Target, a DUF1289 domain-containing protein from Burkholderiales: MSRTVTLQAARARQPGVVAPSPCISVCRLDDGNSHCVGCHRTLTEISAWSRLDDEAKLAVWRDIEARQGIAP

Starting design, a 74-residue minibinder: SIIIIIVGGGILVIAKRKDVEEAARILKKGFEAEDAAIVPLKDPNKDLIILSYKDKNGEPRVQVIPVIIDDPNN

Here is the predicted structure of the unmutated complex.
């Protein structure tokens, strides 16, 4: 399983989708309940996903990549 | 094994710890959810499954599903 989660890889898995969900399976939150161990989203971000438009989803993606130390 | 109980619009999962992720995947697929999360609770015998999905009318919804862990050590 890849340890990094990037928008580029997610778009490759779902061609034509501008802001695909980073979760291809099920997110499990860590014991501190701060972030999903697999996709790095907070519970708030996961639960809100269906309400977000593409611009907001891309903002979440920028946060996901930043949390992993991936430079712009 | 996984037991999924549906009553009055509510859903309850009873599963072994090792099967909770599979239960969440089944529910994610059944709801056609965009996202699913497993949230550990302070009670080691309980989790929550959170589904983020759109209903048949396109309205965003969240389903909160309690999980009771059915392991021999409880």
């Amino acid at each position: 399983m890849s340890r990094t989660v990037t928008l580029q890889a997610a778009r490759a898995r779902q061609p034509g989708v501008v802001a695909p969900s980073p979760c291809i399976s099920v997110c499990r939150l860590d014991d501190g309940n701060s972030h999903c161990v697999g996709c790095h989203r907070t519970l708030t971000e996961i639960s809100a996903w269906s309400r977000l438009d593409d611009e907001a989803k891309l903002a979440v993606w920028r946060d996901i990549e930043a949390r992993q130390g991936i430079a712009p | 094994s996984i037991i999924i109980i549906i009553v009055g619009g509510g859903i309850l999962v009873i599963a072994k710890r090792k099967d909770v992720e599979e239960a969440a995947r089944i529910l994610k697929k059944g709801f056609e959810a965009e996202d699913a999360a497993i949230v550990p609770l302070k009670d080691p015998n309980k989790d929550l499954i959170i589904l983020s999905y759109k209903d048949k009318n396109g309205e965003p919804r969240v389903q909160v599903i309690p999980v009771i862990i059915d392991d021999p050590n409880n």

The site spans a target loop, around Ser21 to Asn33, and the stretch from Arg41 to Arg51, which is mostly helical. The binder's third strand pairs with the loop, through backbone hydrogen bonds from Ala36 and Ile38 to target Cys27 and Leu29. Its fourth and fifth strands face the helical part, and its first helix lies over target Val26. All structures and effects here are computed: each verdict rests on a score for a predicted interface, with no experiment behind it.

Binder Asp35 hydrogen-bonds to target Ser21, forms a salt bridge with Arg41 and packs against Ile46 and Trp49. What does one more methylene, D35E, do?

Prediction: The mutant is superior by the score and becomes the current lead. Glu35 keeps those contacts and adds a hydrogen bond to target Trp49, although binder Glu34 loses touch with target Trp49 and Lys57. The longer reach probably places the carboxylate better.

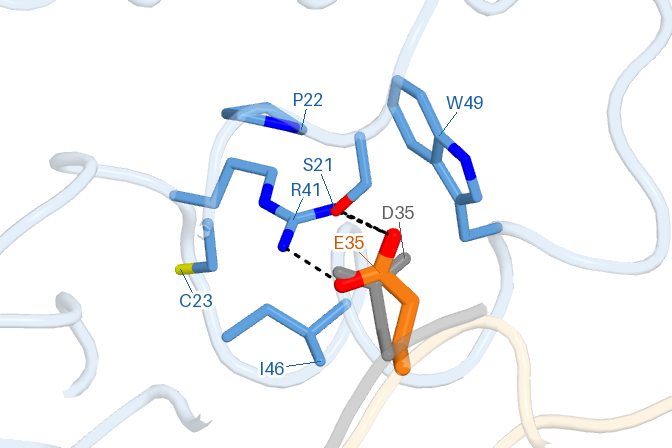
D35E near target Ser21, Arg41, Ile46 and Trp49, with the old side chain gray, the new one orange and target residues blue. Each close-up shows one of several predicted models, with close polar atoms joined by dashes; the discussion ignores those that don't recur across predictions.

Binder Ser52 hydrogen-bonds to target Ser47 and Ser50. How does a charge fare here, with S52D?

Prediction: The mutation is computed to be favorable and is kept. Asp52 packs against both serines and hydrogen-bonds to the side chain and backbone of target Ser50, while binder Glu34 gives up its bond to that residue. A short carboxylate may suit these polar partners.

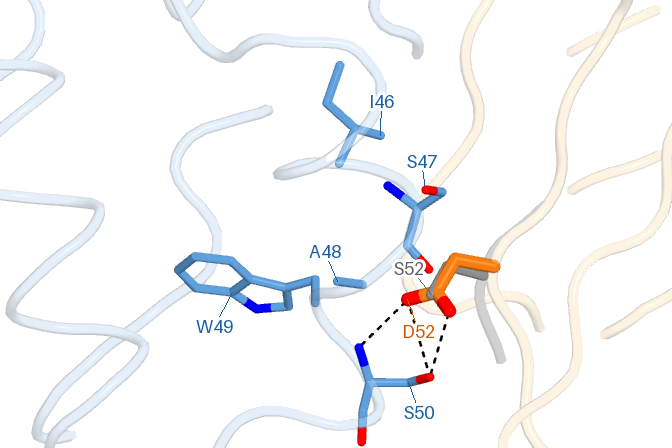
S52D beside target Ser47 and Ser50.

Binder Glu21 grazes target Val26 and Arg28, Glu35 bridges to target Arg41, and Pro40 rests on target Leu29. What follows from E21L, E35L and P40M together?

Prediction: The mutant scores far below the current lead, and the model cannot place it reliably. Leucine cannot make Glu35's polar bonds, a plausible cause, but the three effects cannot be separated.

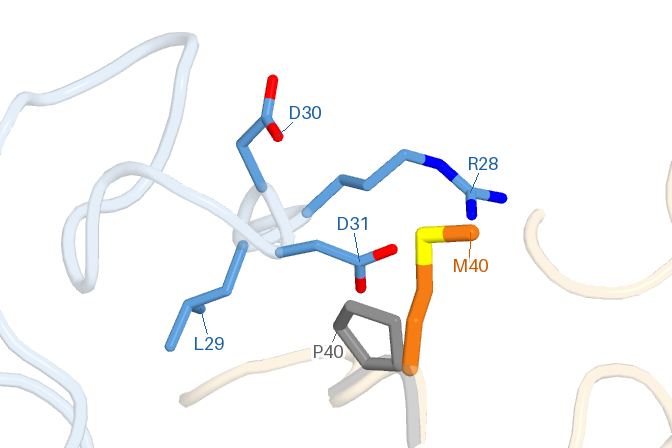
P40M with target Arg28, Leu29 and Asp31.

Binder Ala37, in the pairing strand, sits against target Ile46. What happens with A37R?

Prediction: This single mutation is predicted to diminish binding greatly, leaving no dependable binding mode. A long, charged side chain probably fits poorly in this tight, nonpolar spot.

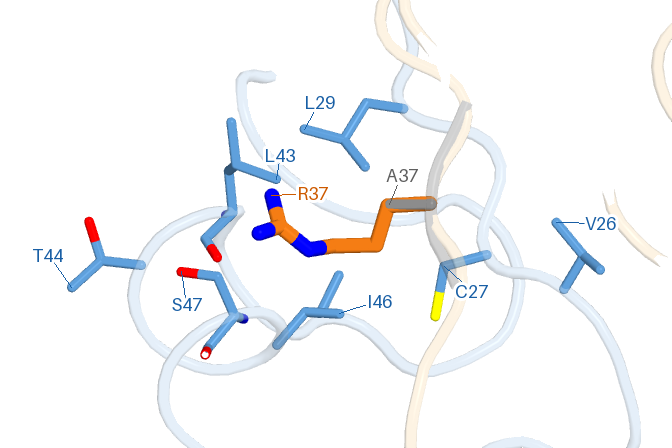
A37R among target Leu29, Leu43 and Ile46.

In the fifth strand, binder Pro60 lies against target Ser50 and Arg51, and Val62 just brushes target Ser47. How do P60A and V62N compare?

Prediction: Predicted binding is improved, and both join the current lead. Ala60 keeps the same partners, while Asn62 packs on target Ser47 and hydrogen-bonds to its backbone. That bond may help, though neither mutation is tried alone.

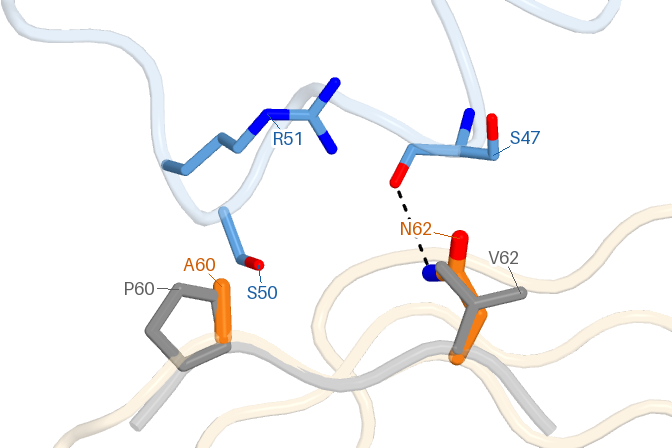
P60A and V62N facing target Ser47, Ser50 and Arg51.

Binder Pro40 touches target Leu29 and Asp31, and Asn62 bonds to target Ser47. What about P40I with N62G?

Prediction: The pair is far inferior by the score, and its position on the target is uncertain. Glycine has no amide side chain to offer, and isoleucine lacks proline's backbone restraint; either could matter.

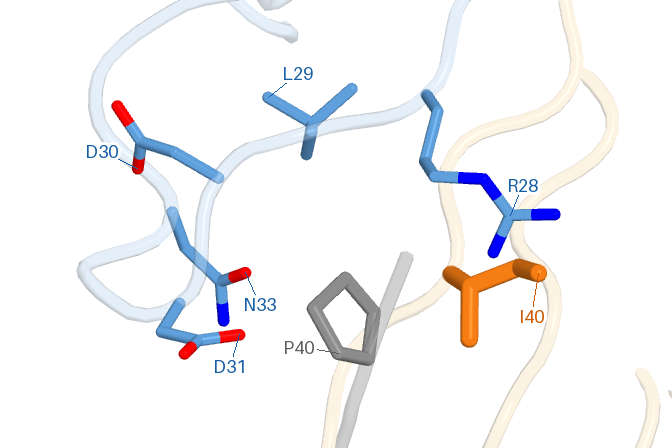
P40I near target Leu29, Asp31 and Asn33.

Binder Ile6 has no consistent target contact, Glu21 grazes target Arg28, and Ile50 packs against target Leu43. Where do I6P, E21D and I50V take us?

Prediction: The trio is predicted to boost binding and is carried forward. Asp21 forms a salt bridge with target Arg28, Val50 still meets target Leu43, and Pro6 makes no steady contact. The new charge pair is a likely contributor, though it is not isolated.

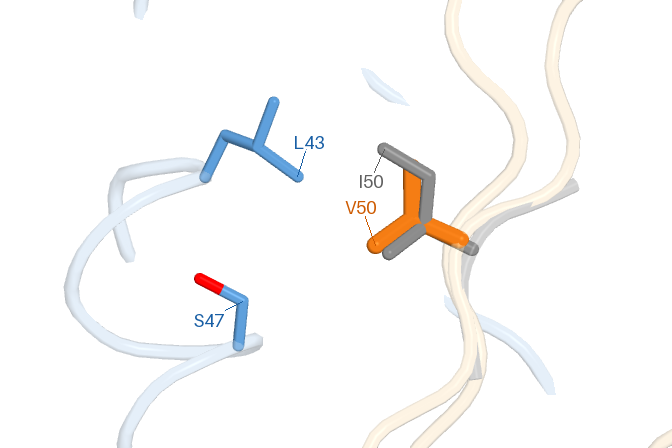
I50V beside target Leu43 and Ser47.

Binder Val39 packs against target Leu29 and Leu43, while Pro40 touches Leu29 and bonds through its backbone to target Asn33. What do V39N and P40K do?

Prediction: Predicted binding is sharply reduced, with no trustworthy complex. Polar side chains are probably poor partners for the two leucines.

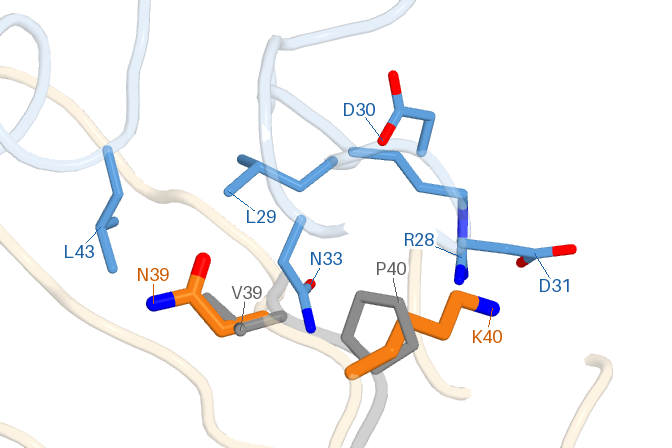
V39N and P40K near target Leu29, Asn33 and Leu43.

Binder Asp21 pairs with target Arg28, Glu34 leans on target Ser50, and Ile38 packs against target Val26 and Arg28 while anchoring the strand pairing. What comes of D21E, E34L and I38G?

Prediction: This mutant falls far below the current lead in score and sits differently on the target. Glu21 and Gly38 have no steady contacts, and Leu34 only skims target Thr44 and Ala48. Earlier leads tolerate Glu21, so suspicion falls more on the others, especially a flexible glycine in the paired strand.

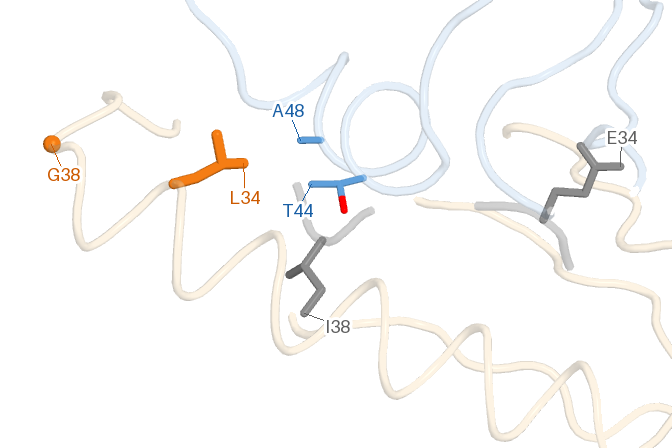
I38G and E34L, with target Thr44 and Ala48.

Binder Val20 lightly touches target Arg28, Ala24 packs on target Val26, and Ala37 on target Ile46. How do V20L, A24L and A37S fare?

Prediction: The combination is computed to be highly unfavorable, and no clear docking emerges. Leu24 might crowd target Val26, or Ser37 might bury a hydroxyl among nonpolar groups.

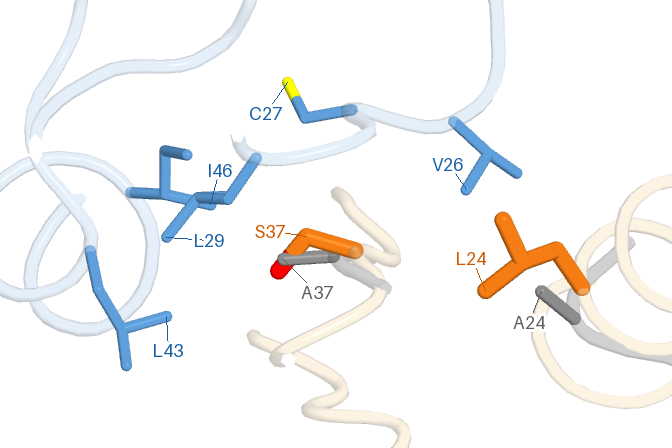
A24L and A37S with target Val26 and Ile46.

Binder Glu35 engages target Ser21, Arg41, Ile46 and Trp49. With the current lead's other mutations in place, what does the reversion E35D do?

Prediction: It is far inferior by the score. Asp35 keeps the same partners; elsewhere, binder Glu34 leaves target Ser50 and Pro40 gains packing on target Asn33. These shifts do not explain so large a drop, but glutamate wins the direct comparison in both backgrounds.

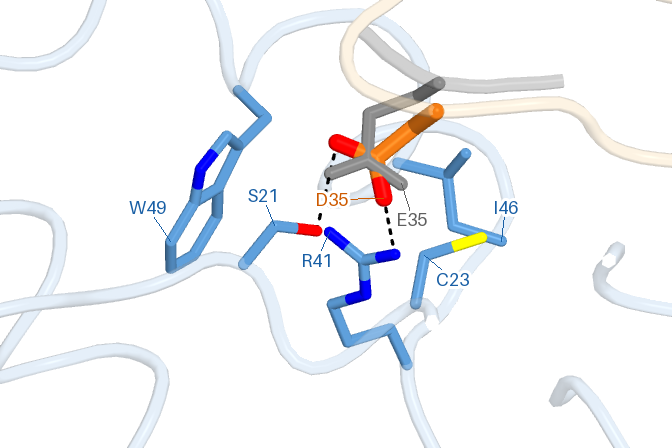
E35D among target Ser21, Arg41, Ile46 and Trp49.

Binder Arg25 brushes target Ser25 and Val26, Val39 meets target Leu29 and Leu43, and Asp52 bonds to target Ser50. What if we put rings at all three, with R25F, V39H and D52F?

Prediction: Predicted binding is greatly reduced, and the model finds no convincing arrangement. Crowding at 39 or 52 is plausible, as is the loss of Asp52's hydrogen bonds.

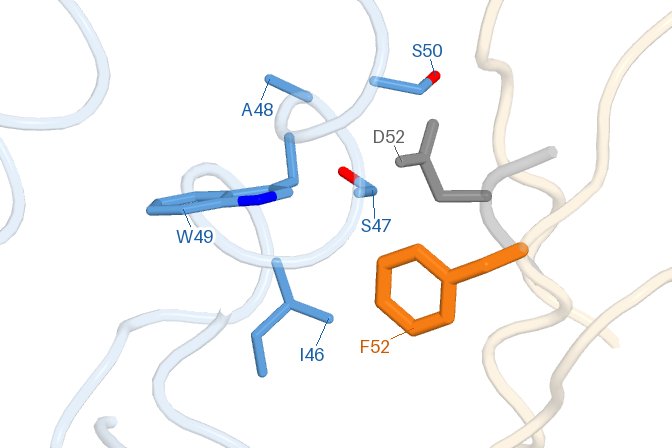
D52F against target Ser47 and Ser50.

Binder Lys28 hydrogen-bonds to the backbone of target Ser25, and Ala37 adjoins target Ile46. What is the effect of K28N with A37F?

Prediction: The mutant scores well below the current lead, a large loss with no reliable placement. Phenylalanine, like arginine, may be too big for position 37, though the shorter Asn28 could also miss its partner.

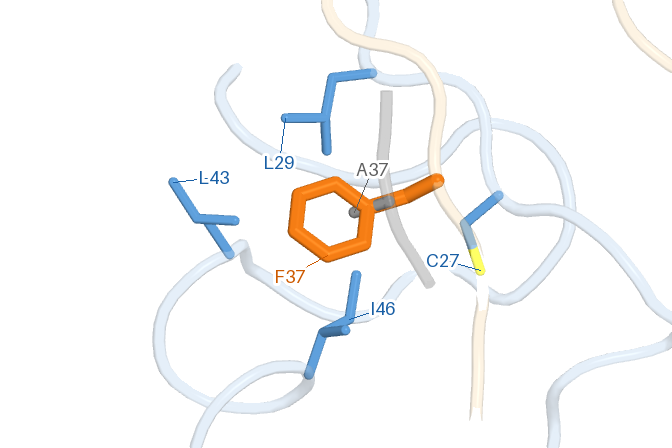
A37F among target Leu29, Leu43 and Ile46.

Binder Asp52 nestles against target Ser47 and Ser50, hydrogen-bonding to the latter. How does D52Y alone perform?

Prediction: It is computed to be strongly unfavorable, leaving the binding mode unresolved. Both serine and aspartate fit here, so the ring's bulk is a likelier problem than the lost charge alone.

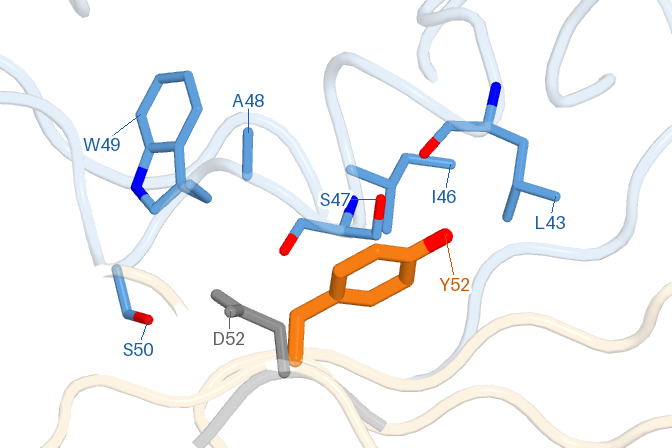
D52Y beside target Ile46, Ser47 and Ser50.

Binder Glu35 pairs with target Arg41, and Asp52 with target Ser50. What do E35K and D52N bring?

Prediction: Together they are predicted to diminish binding severely, and no credible complex forms in the model. Lysine would put a positive charge next to target Arg41, which may be enough; Asn52 cannot be judged separately.

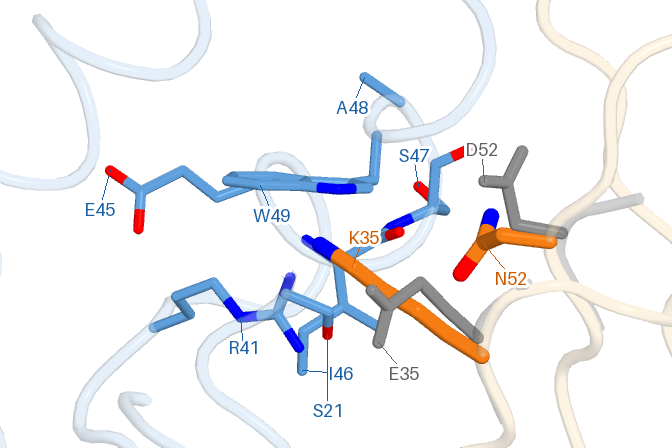
E35K and D52N near target Ser21, Arg41 and Ser47.

Binder Asp21 and Glu35 form salt bridges with target Arg28 and Arg41, respectively. What happens with D21V and E35A?

Prediction: The mutant is inferior by the score, and by a wide margin. Val21 only grazes target Val26 and Arg28, and Ala35 scarcely reaches target Ile46. Losing both bridges, along with Glu35's other contacts, probably accounts for it.

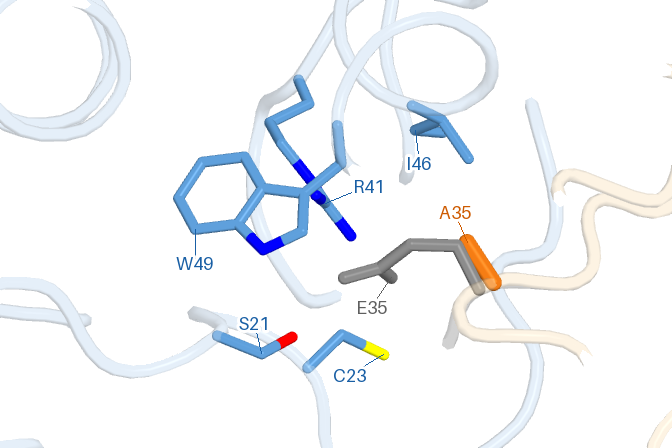
E35A with target Ser21, Arg41, Ile46 and Trp49.

Binder Tyr53 makes only faint contact with target Ser50. What does Y53L do?

Prediction: Predicted binding is reduced, plainly though less drastically. Leu53 makes the same faint contact, so the interface offers no explanation, and Tyr53 stays.

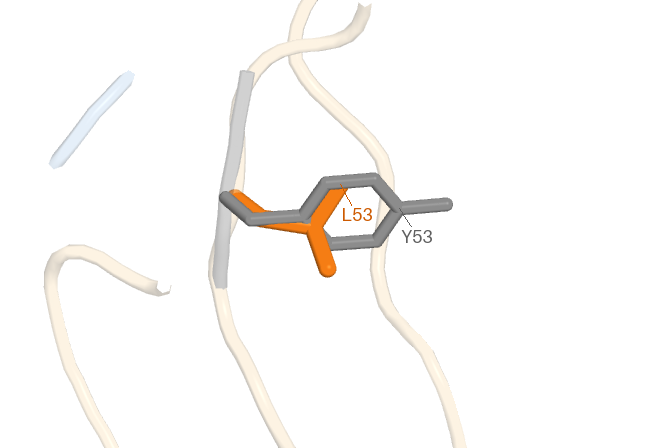
Y53L, with no target residue close enough to be drawn.

The best design overall carries I6P, E21D, D35E, I50V, S52D, P60A and V62N. It scores far above the start, and its interface is predicted with confidence.

Final design: SIIIIPVGGGILVIAKRKDVDEAARILKKGFEAEEAAIVPLKDPNKDLIVLDYKDKNGEARNQVIPVIIDDPNN

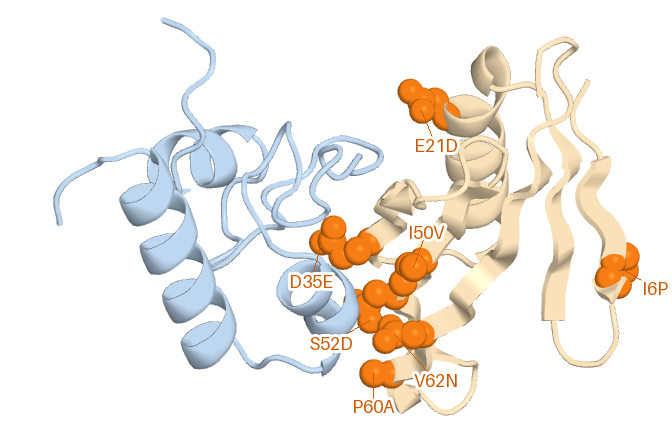
The whole final complex, with the target pale blue, the binder pale orange and side chains that differ from the start as orange spheres.

So what does this target want? The predictions favor a binder strand paired with target Cys27 and Leu29, carrying a small Ala37 against target Ile46, with nonpolar Ile38, Val39 and Pro40 covering target Val26, Leu29 and Leu43. Single mutations give the firmest lessons: glutamate at 35 for target Arg41 and Ser21, the compact aspartate at 52 for target Ser50, alanine over arginine at 37, and tyrosine over leucine at 53. With less certainty, since they arrive in combinations, the predictions also favor Asp21 opposite target Arg28 and Asn62 at the backbone of target Ser47.

They disfavor bulk at 37 or 52 and shortening the acid at 35. Removing that acid, placing glycine at 38 or a polar residue at 39, and replacing Pro40 also look risky, although each is seen only alongside other mutations.